Researcher: The target is U2 small nuclear ribonucleoprotein B from Giardia intestinalis, possibly just one domain of it, and the binder is a 78-residue minibinder.

The target sequence is: MNMLERNGTILFSEIDDRLTSQQIREALFVACSSFGPVLRVSSNRKALRGKAFVVFLCFPDAVACAARLHGTSFLSASLNAQIV

The starting binder is: MEFTEEERKEIEIYAQAFRRFEKVAKKLGVDEDEEVKEIVREFEEAAKKGSGLLKVGIKFRRFLKRKAEEKGIDFEAQ

Structure prediction before any mutation:
């Protein structure tokens, strides 16, 4: 029995709150694309202040991305990245 | 001056993202577009400086998204 690959979602937090939603989305799309196809990047300065979601086509790519970006200075003093 | 460990890690992330974007450009049939050639030169220059790679990546993404939309193709699923 073959398992279907599932989407993978990362919650990024501790993002520099001086950045606009568009700056966050574009930067995350580029950096996360290093790990595989990205389906969506969501951010909202009101509802998701300092946070963003990234949805990957493939779950393993999300895991690799979160592991690589967590704790870095990307868009943050110390970016938090976790699988949700 | 030598790149810091953090700078080297960032360069590799953007280099891999750039390689994926080049593959998308080929799939869309726009890899020979003069704008892509200029973006490639800009990336090479940014990589030598160790800065500005994200900005060039964003430029490439914007180009690809525009070209995909013109063709009715979902860029983000490629």
């Amino acid at each position: 029995m073959n398992m279907l690959e599932r989407n993978g979602t990362i919650l990024f937090s501790e993002i520099d709150d001086r950045l606009t939603s568009q700056q966050i989305r574009e930067a995350l799309f580029v950096a996360c694309s290093s790990f595989g196809p990205v389906l969506r990047v969501s951010s909202n300065r009101k509802a998701l202040r300092g946070k963003a979601f990234v949805v990957f086509l493939c779950f393993p790519d999300a895991v690799a991305c979160a592991a690589r970006l967590h704790g870095t200075s990307f868009l943050s003093a110390s970016l938090n990245a976790q699988i949700v | 001056m030598e790149f810091t460990e953090e700078e080297r890690k960032e360069i590799e992330i953007y280099a891999q993202a750039f390689r994926r974007f080049e593959k998308v450009a080929k799939k869309l049939g726009v890899d020979e577009d003069e704008e892509v050639k200029e973006i490639v030169r800009e990336f090479e220059e940014a990589a030598k400086k160790g800065s500005g790679l994200l900005k060039v990546g964003i430029k490439f993404r914007r180009f690809l998204k525009r070209k995909a939309e013109e063709k009715g193709i979902d860029f983000e699923a490629q």

Where do they meet?

Modeller: Mainly along a target helix, where A27, F29, V30 and A31 form a hydrophobic patch between acidic E26 and the serines S33 and S34. The binder faces it with helices 1 and 3 and a terminal loop. All structures and outcomes here are computed, and none is confirmed by experiment.

Researcher: The starting binder is the parent until a mutant beats it. Its K9, in helix 1, rests against target R68 and shares a backbone hydrogen bond with it. What does K9->L do?

Modeller: It is predicted to be harmful. Leucine only grazes R68 and the hydrogen bond disappears, perhaps because the shorter, branched side chain cannot lie along the arginine as lysine does. The parent stays.

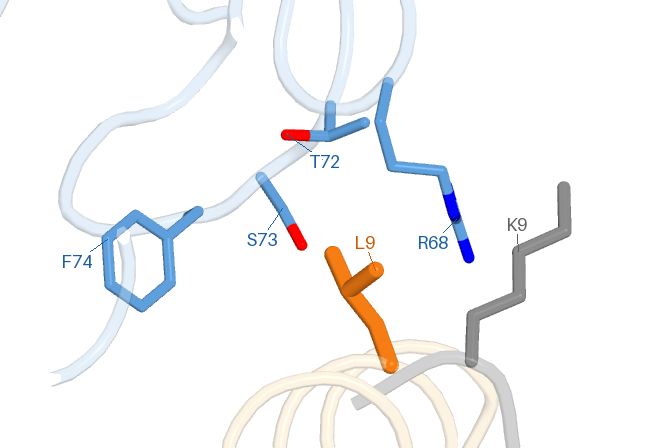
K9->L is shown near target R68 and S73, with the old side chain gray, the new one orange and target residues blue. Only one of the repeated predictions is pictured each time, with dashes for its possible hydrogen bonds; a bond that most other predictions lack is treated as absent in the text.

Researcher: In binder helix 1, A17 touches target V30, S33 and S34, and F21 touches F29, V30 and S33. The binder's loop residue E76 also meets F29. What about A17->S/F21->Y/E76->F?

Modeller: That mutant is far inferior by the score. The binder shifts: S17 keeps only S33, Y21 moves to target P37, F76 just brushes target L39, and binder F75 loses F29. Adding hydroxyls against a hydrophobic patch may be the cause, but no edit is isolated.

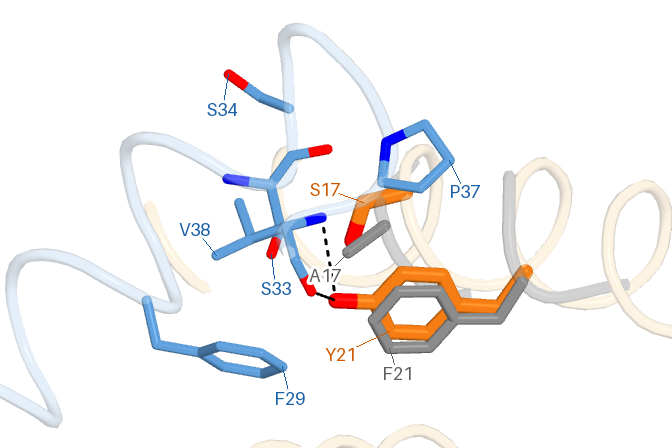
F21->Y and A17->S appear with target F29, S33 and P37, the old binder overlaid on the new pose.

Researcher: Binder I13, in helix 1, sits against target A31 and R68, with a backbone hydrogen bond to S34. How does I13->A fare?

Modeller: It is expected to reduce affinity greatly, and the binder can no longer be placed reliably. Alanine retains the backbone groups, so the likely loss is the nonpolar bulk that fills the space beside A31.

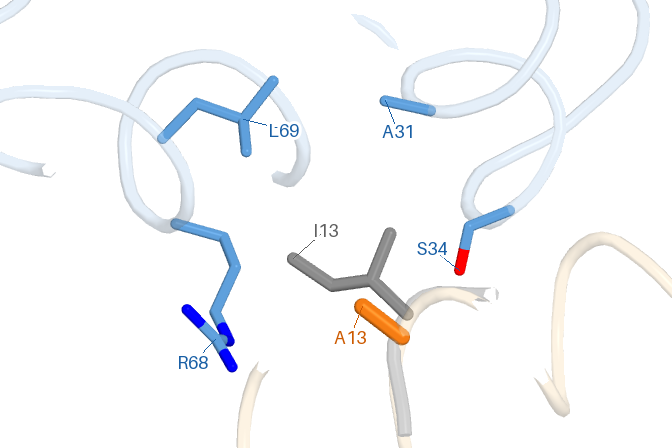
I13->A is laid onto the parent's pose beside target A31, S34 and R68.

Researcher: In binder helix 3, L54 covers target A27 and V30, while R61 lies on F29 and V30. Binder F75, in the loop, also touches F29. And L54->R/R61->I/F75->Y?

Modeller: The combination is computed to be very unfavorable, with no trustworthy arrangement of the two chains. Putting arginine's charge against A27 and V30 is a plausible cause, though the other edits may contribute.

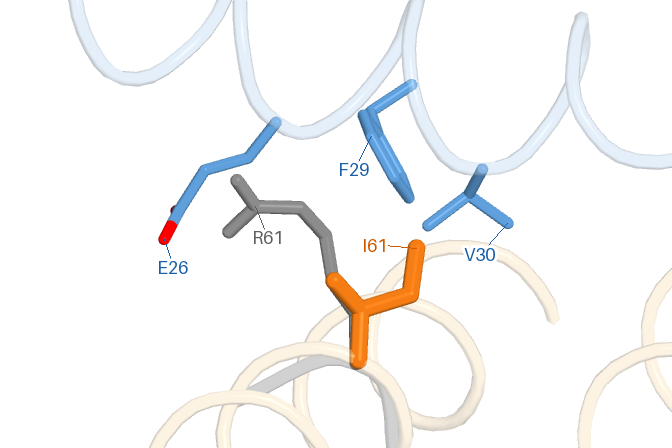
R61->I is overlaid on the parent's pose with target E26, F29 and V30.

Researcher: Early in helix 1, binder E6 hydrogen-bonds to target S73. What happens with E6->Y?

Modeller: It is predicted to be very harmful, and the binding mode becomes uncertain. The carboxylate may anchor this end of the helix in a way that a bulky aromatic ring cannot.

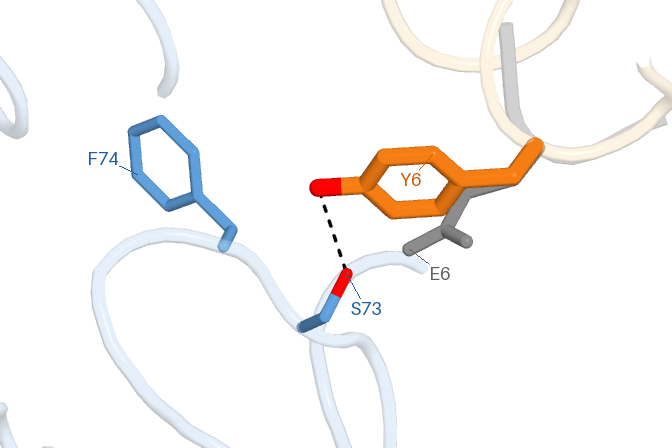
E6->Y is shown with target S73 and F74.

Researcher: Binder F21 contacts target F29, V30 and S33, I58 in helix 3 leans on target E26, and E76 meets F29. What of F21->W/I58->R/E76->I?

Modeller: By the score it is far inferior to the parent. No dependable complex emerges, so contacts cannot explain it. Tryptophan may be too large for the space at position 21, but that is a guess.

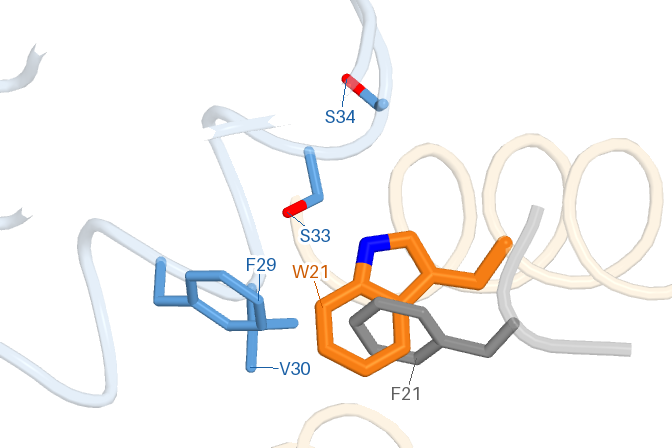
F21->W is drawn among target F29, V30, S33 and S34.

Researcher: Take I13->E/Y14->M/A17->H, all in helix 1. In the parent, I13 meets target A31, S34 and R68, Y14 covers V30 and A31, and A17 nestles against V30, S33 and S34.

Modeller: Together these are expected to reduce affinity sharply. The prediction finds no convincing placement. Glutamate probably brings charge into a nonpolar spot, and histidine may crowd the close approach of the two helices.

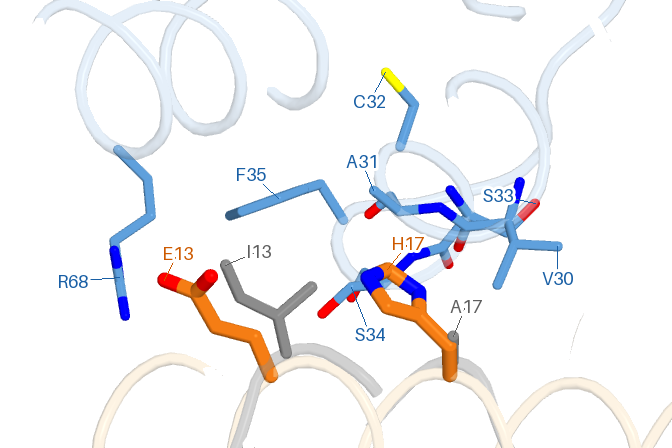
A17->H and I13->E are set on the parent's pose near target V30, A31, S34 and R68.

Researcher: How about I13->N/E76->Y/A77->V? It changes the same isoleucine by target A31 and R68, plus two binder loop residues: E76, on target F29, and A77, which hardly reaches target L39.

Modeller: This is computed to be strongly unfavorable, and the interface is too uncertain to read. Losing hydrophobic bulk at position 13 would agree with the alanine mutant, although the loop edits cannot be cleared.

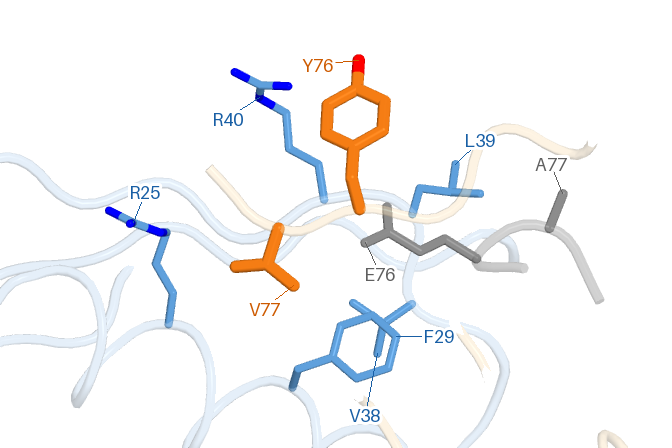
E76->Y and A77->V are superposed on the parent's pose by target F29, V38 and L39.

Researcher: In helix 1, binder E10 has no lasting target contact, while R20 hydrogen-bonds to the backbone of target S33 and touches G36. Binder I58 rests on target E26. What does E10->K/R20->I/I58->Y give?

Modeller: A mutant predicted to be very harmful, without a well-defined position on the target. Isoleucine's side chain cannot replace arginine's hydrogen bond, which may be part of the reason. The starting binder remains the parent.

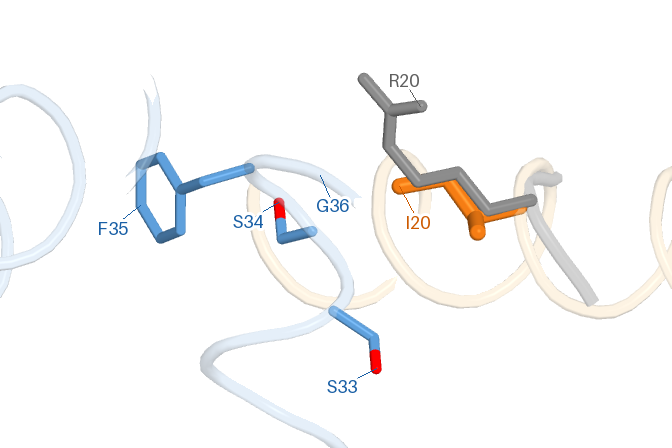
R20->I is laid onto the parent's pose next to target S33 and G36.

Researcher: Binder R61 lies across target F29 and V30. What about R61->L alone?

Modeller: It is expected to enhance affinity, and this mutant becomes the parent. L61 keeps F29 and V30 and adds packing against target E26. Leucine probably covers the patch well without bringing a charged group that needs water. Isoleucine here earlier came with two other edits, so that result does not contradict this reading.

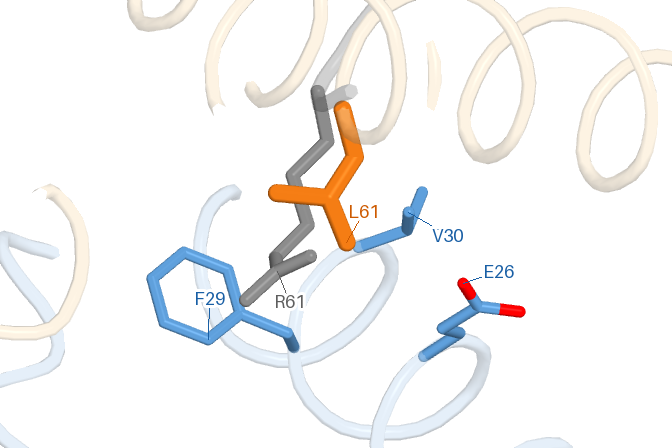
R61->L is shown against target E26, F29 and V30.

Researcher: In this parent, K9 only skims target R68, R20 bonds to the S33 backbone and lies along S33, G36 and P37, and L54 covers A27 and V30. And K9->Y/R20->F/L54->V?

Modeller: It is far inferior by the score, and its docking is unresolved. Phenylalanine cannot supply R20's hydrogen bond, and valine has less reach than leucine. Either could matter, as could the tyrosine.

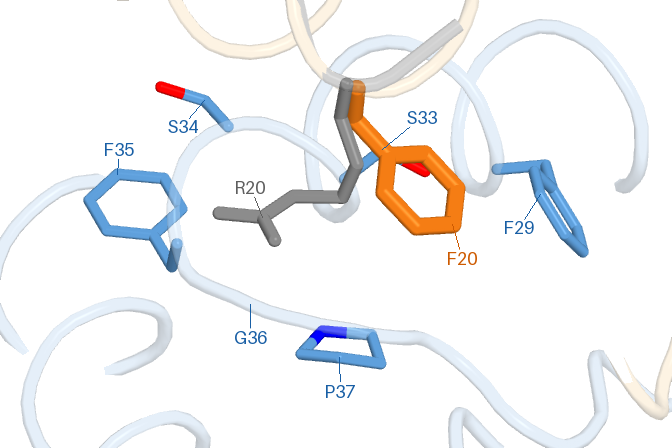
R20->F is overlaid on the parent's pose near target S33, G36 and P37.

Researcher: Binder I13 now touches target S34, F35 and R68, with its backbone bond to S34. F21 still sits on F29, V30 and S33, and L54 on A27 and V30. What comes of I13->L/F21->L/L54->I?

Modeller: Though all three stay hydrophobic, the set is computed to be highly unfavorable. No credible bound structure results. Side chain shape or the loss of the aromatic ring may matter, but this mutant alone cannot say which edit is responsible.

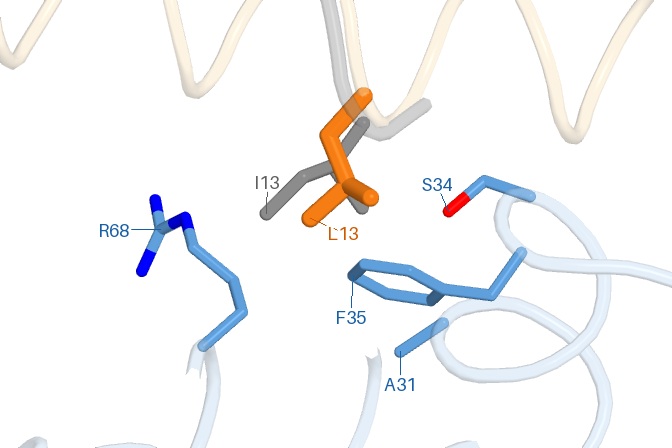
I13->L appears with target A31, S34, F35 and R68.

Researcher: And I13->L/Q16->G/E76->P? Binder I13 has those same contacts, Q16 in helix 1 rests on target S34, and E76 on target F29.

Modeller: This is predicted to be helpful, and all three edits join L61 in the new parent. L13 keeps S34, F35 and the backbone bond, and exchanges R68 for A31. G16 scarcely meets S34, while P76 settles on target V38 and L39. Leucine may fit closer to the target helix, and proline may stiffen the loop while giving it a nonpolar contact, but the credit is shared. It also suggests that L13 alone does not explain the previous result.

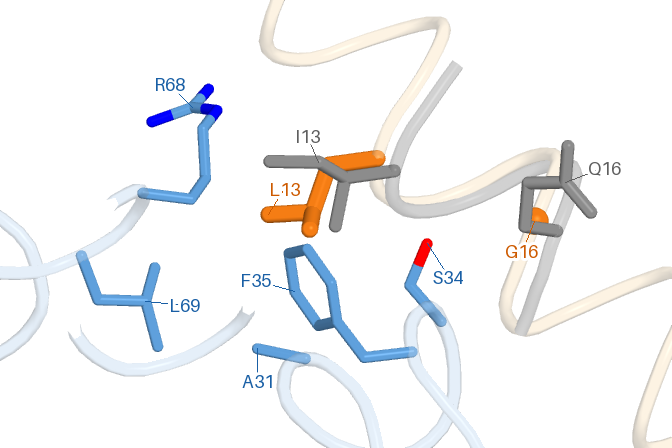
I13->L and Q16->G are drawn with target A31, S34 and F35.

Researcher: Binder L54 touches target A27 and V30, L61 touches E26, F29 and V30, and the terminal Q78 brushes R25 and V41. How does L54->I/L61->I/Q78->P compare?

Modeller: It is predicted to be harmless, about level with the parent, and is not kept. Both isoleucines retain the leucines' partners, and P78 lies against target R25, E26 and F29 without a net gain. With L13 and I54 each tolerated in some setting, F21->L becomes the likeliest culprit in the mutant that combined them.

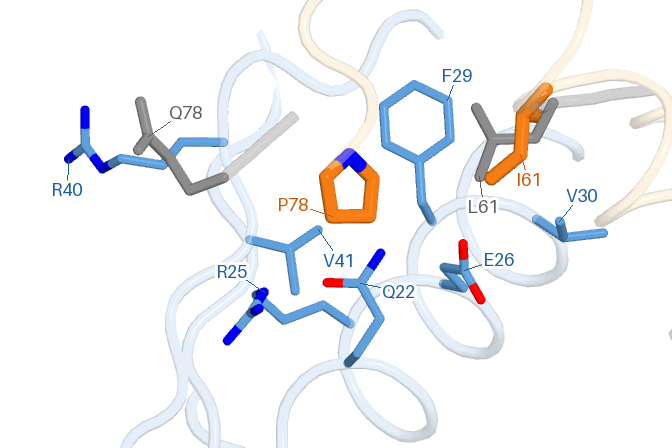
Q78->P and L61->I are shown by target R25, E26, F29 and V30.

Researcher: Binder E12, in helix 1, makes only glancing contact with target S34. What does E12->Y change?

Modeller: Predicted affinity is essentially unchanged, so the parent stays. Tyrosine also just grazes S34, suggesting that this position lies outside the working interface.

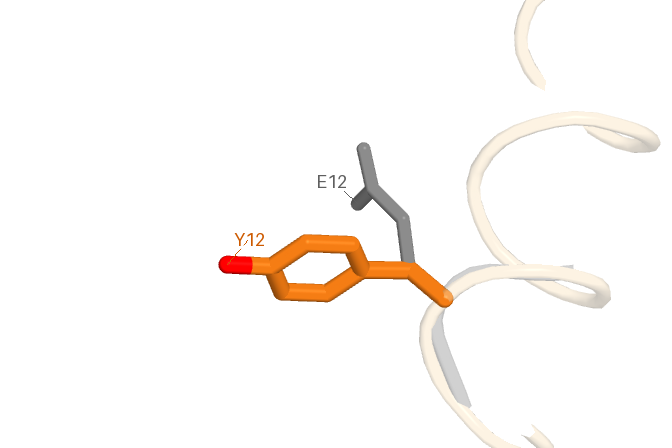
E12->Y is shown with no target residue near enough to draw.

Researcher: In this parent, K9 has a backbone hydrogen bond with target R68, A17 meets V30, S33 and S34, and F21 meets F29, V30 and S33. What about K9->F/A17->V/F21->Y?

Modeller: It is expected to reduce affinity by a large margin. F9 lies on target R68 and L69 without the hydrogen bond, and V17 loses S33. Y21 touches and hydrogen-bonds to S33 but leaves F29 and V30. Binder R20 also loses its packing on S33, and L61 on E26. Extra bulk at 17 and a hydroxyl at 21 may disturb the central fit, though their effects are not separated.

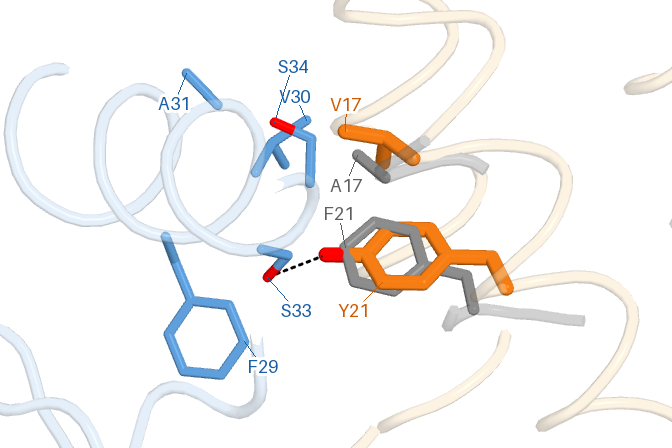
A17->V and F21->Y appear with target F29, V30, S33 and S34.

Researcher: Which design is best overall?

Modeller: The one carrying I13->L/Q16->G/R61->L/E76->P. It is far superior to the start by the score, and its interface is predicted with confidence.

Its sequence is: MEFTEEERKEIELYAGAFRRFEKVAKKLGVDEDEEVKEIVREFEEAAKKGSGLLKVGIKFLRFLKRKAEEKGIDFPAQ

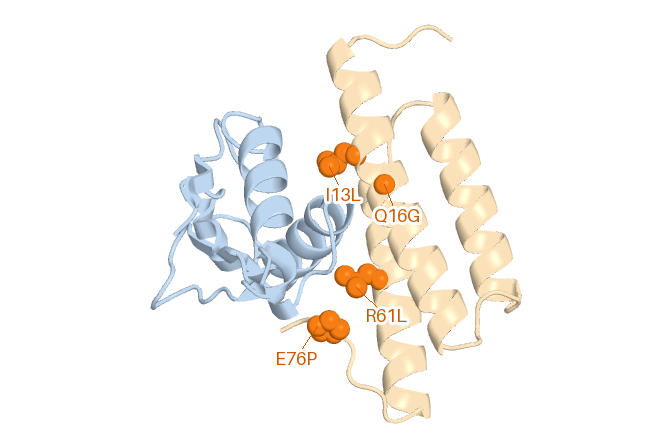
The whole final complex shows the target in pale blue and the binder in pale orange, with side chains that differ from the start as orange spheres.

Researcher: What does this target want from a binder?

Modeller: The predictions favor a close hydrophobic cover over target A27, F29, V30 and A31. Binder helix 1 supplies leucine or isoleucine at 13, tyrosine at 14, a small alanine at 17 and phenylalanine at 21. Helix 3 supplies leucine or isoleucine at 54 and 61, with R61->L the only gain traced to a single edit. In the loop, F75 and P76 extend the cover from target F29 to V38 and L39.

Around the rim, they favor keeping the polar links from binder E6 to target S73, K9 to R68, and R20 to the S33 backbone. Binder R62 also forms a salt bridge with target E26, though no edit tests it. They disfavor alanine at 13, tyrosine at 6 and leucine at 9. Less certainly, since the edits came in groups, they argue against polar residues at 13, larger ones at 17, charge at 54, and replacing R20 or F21.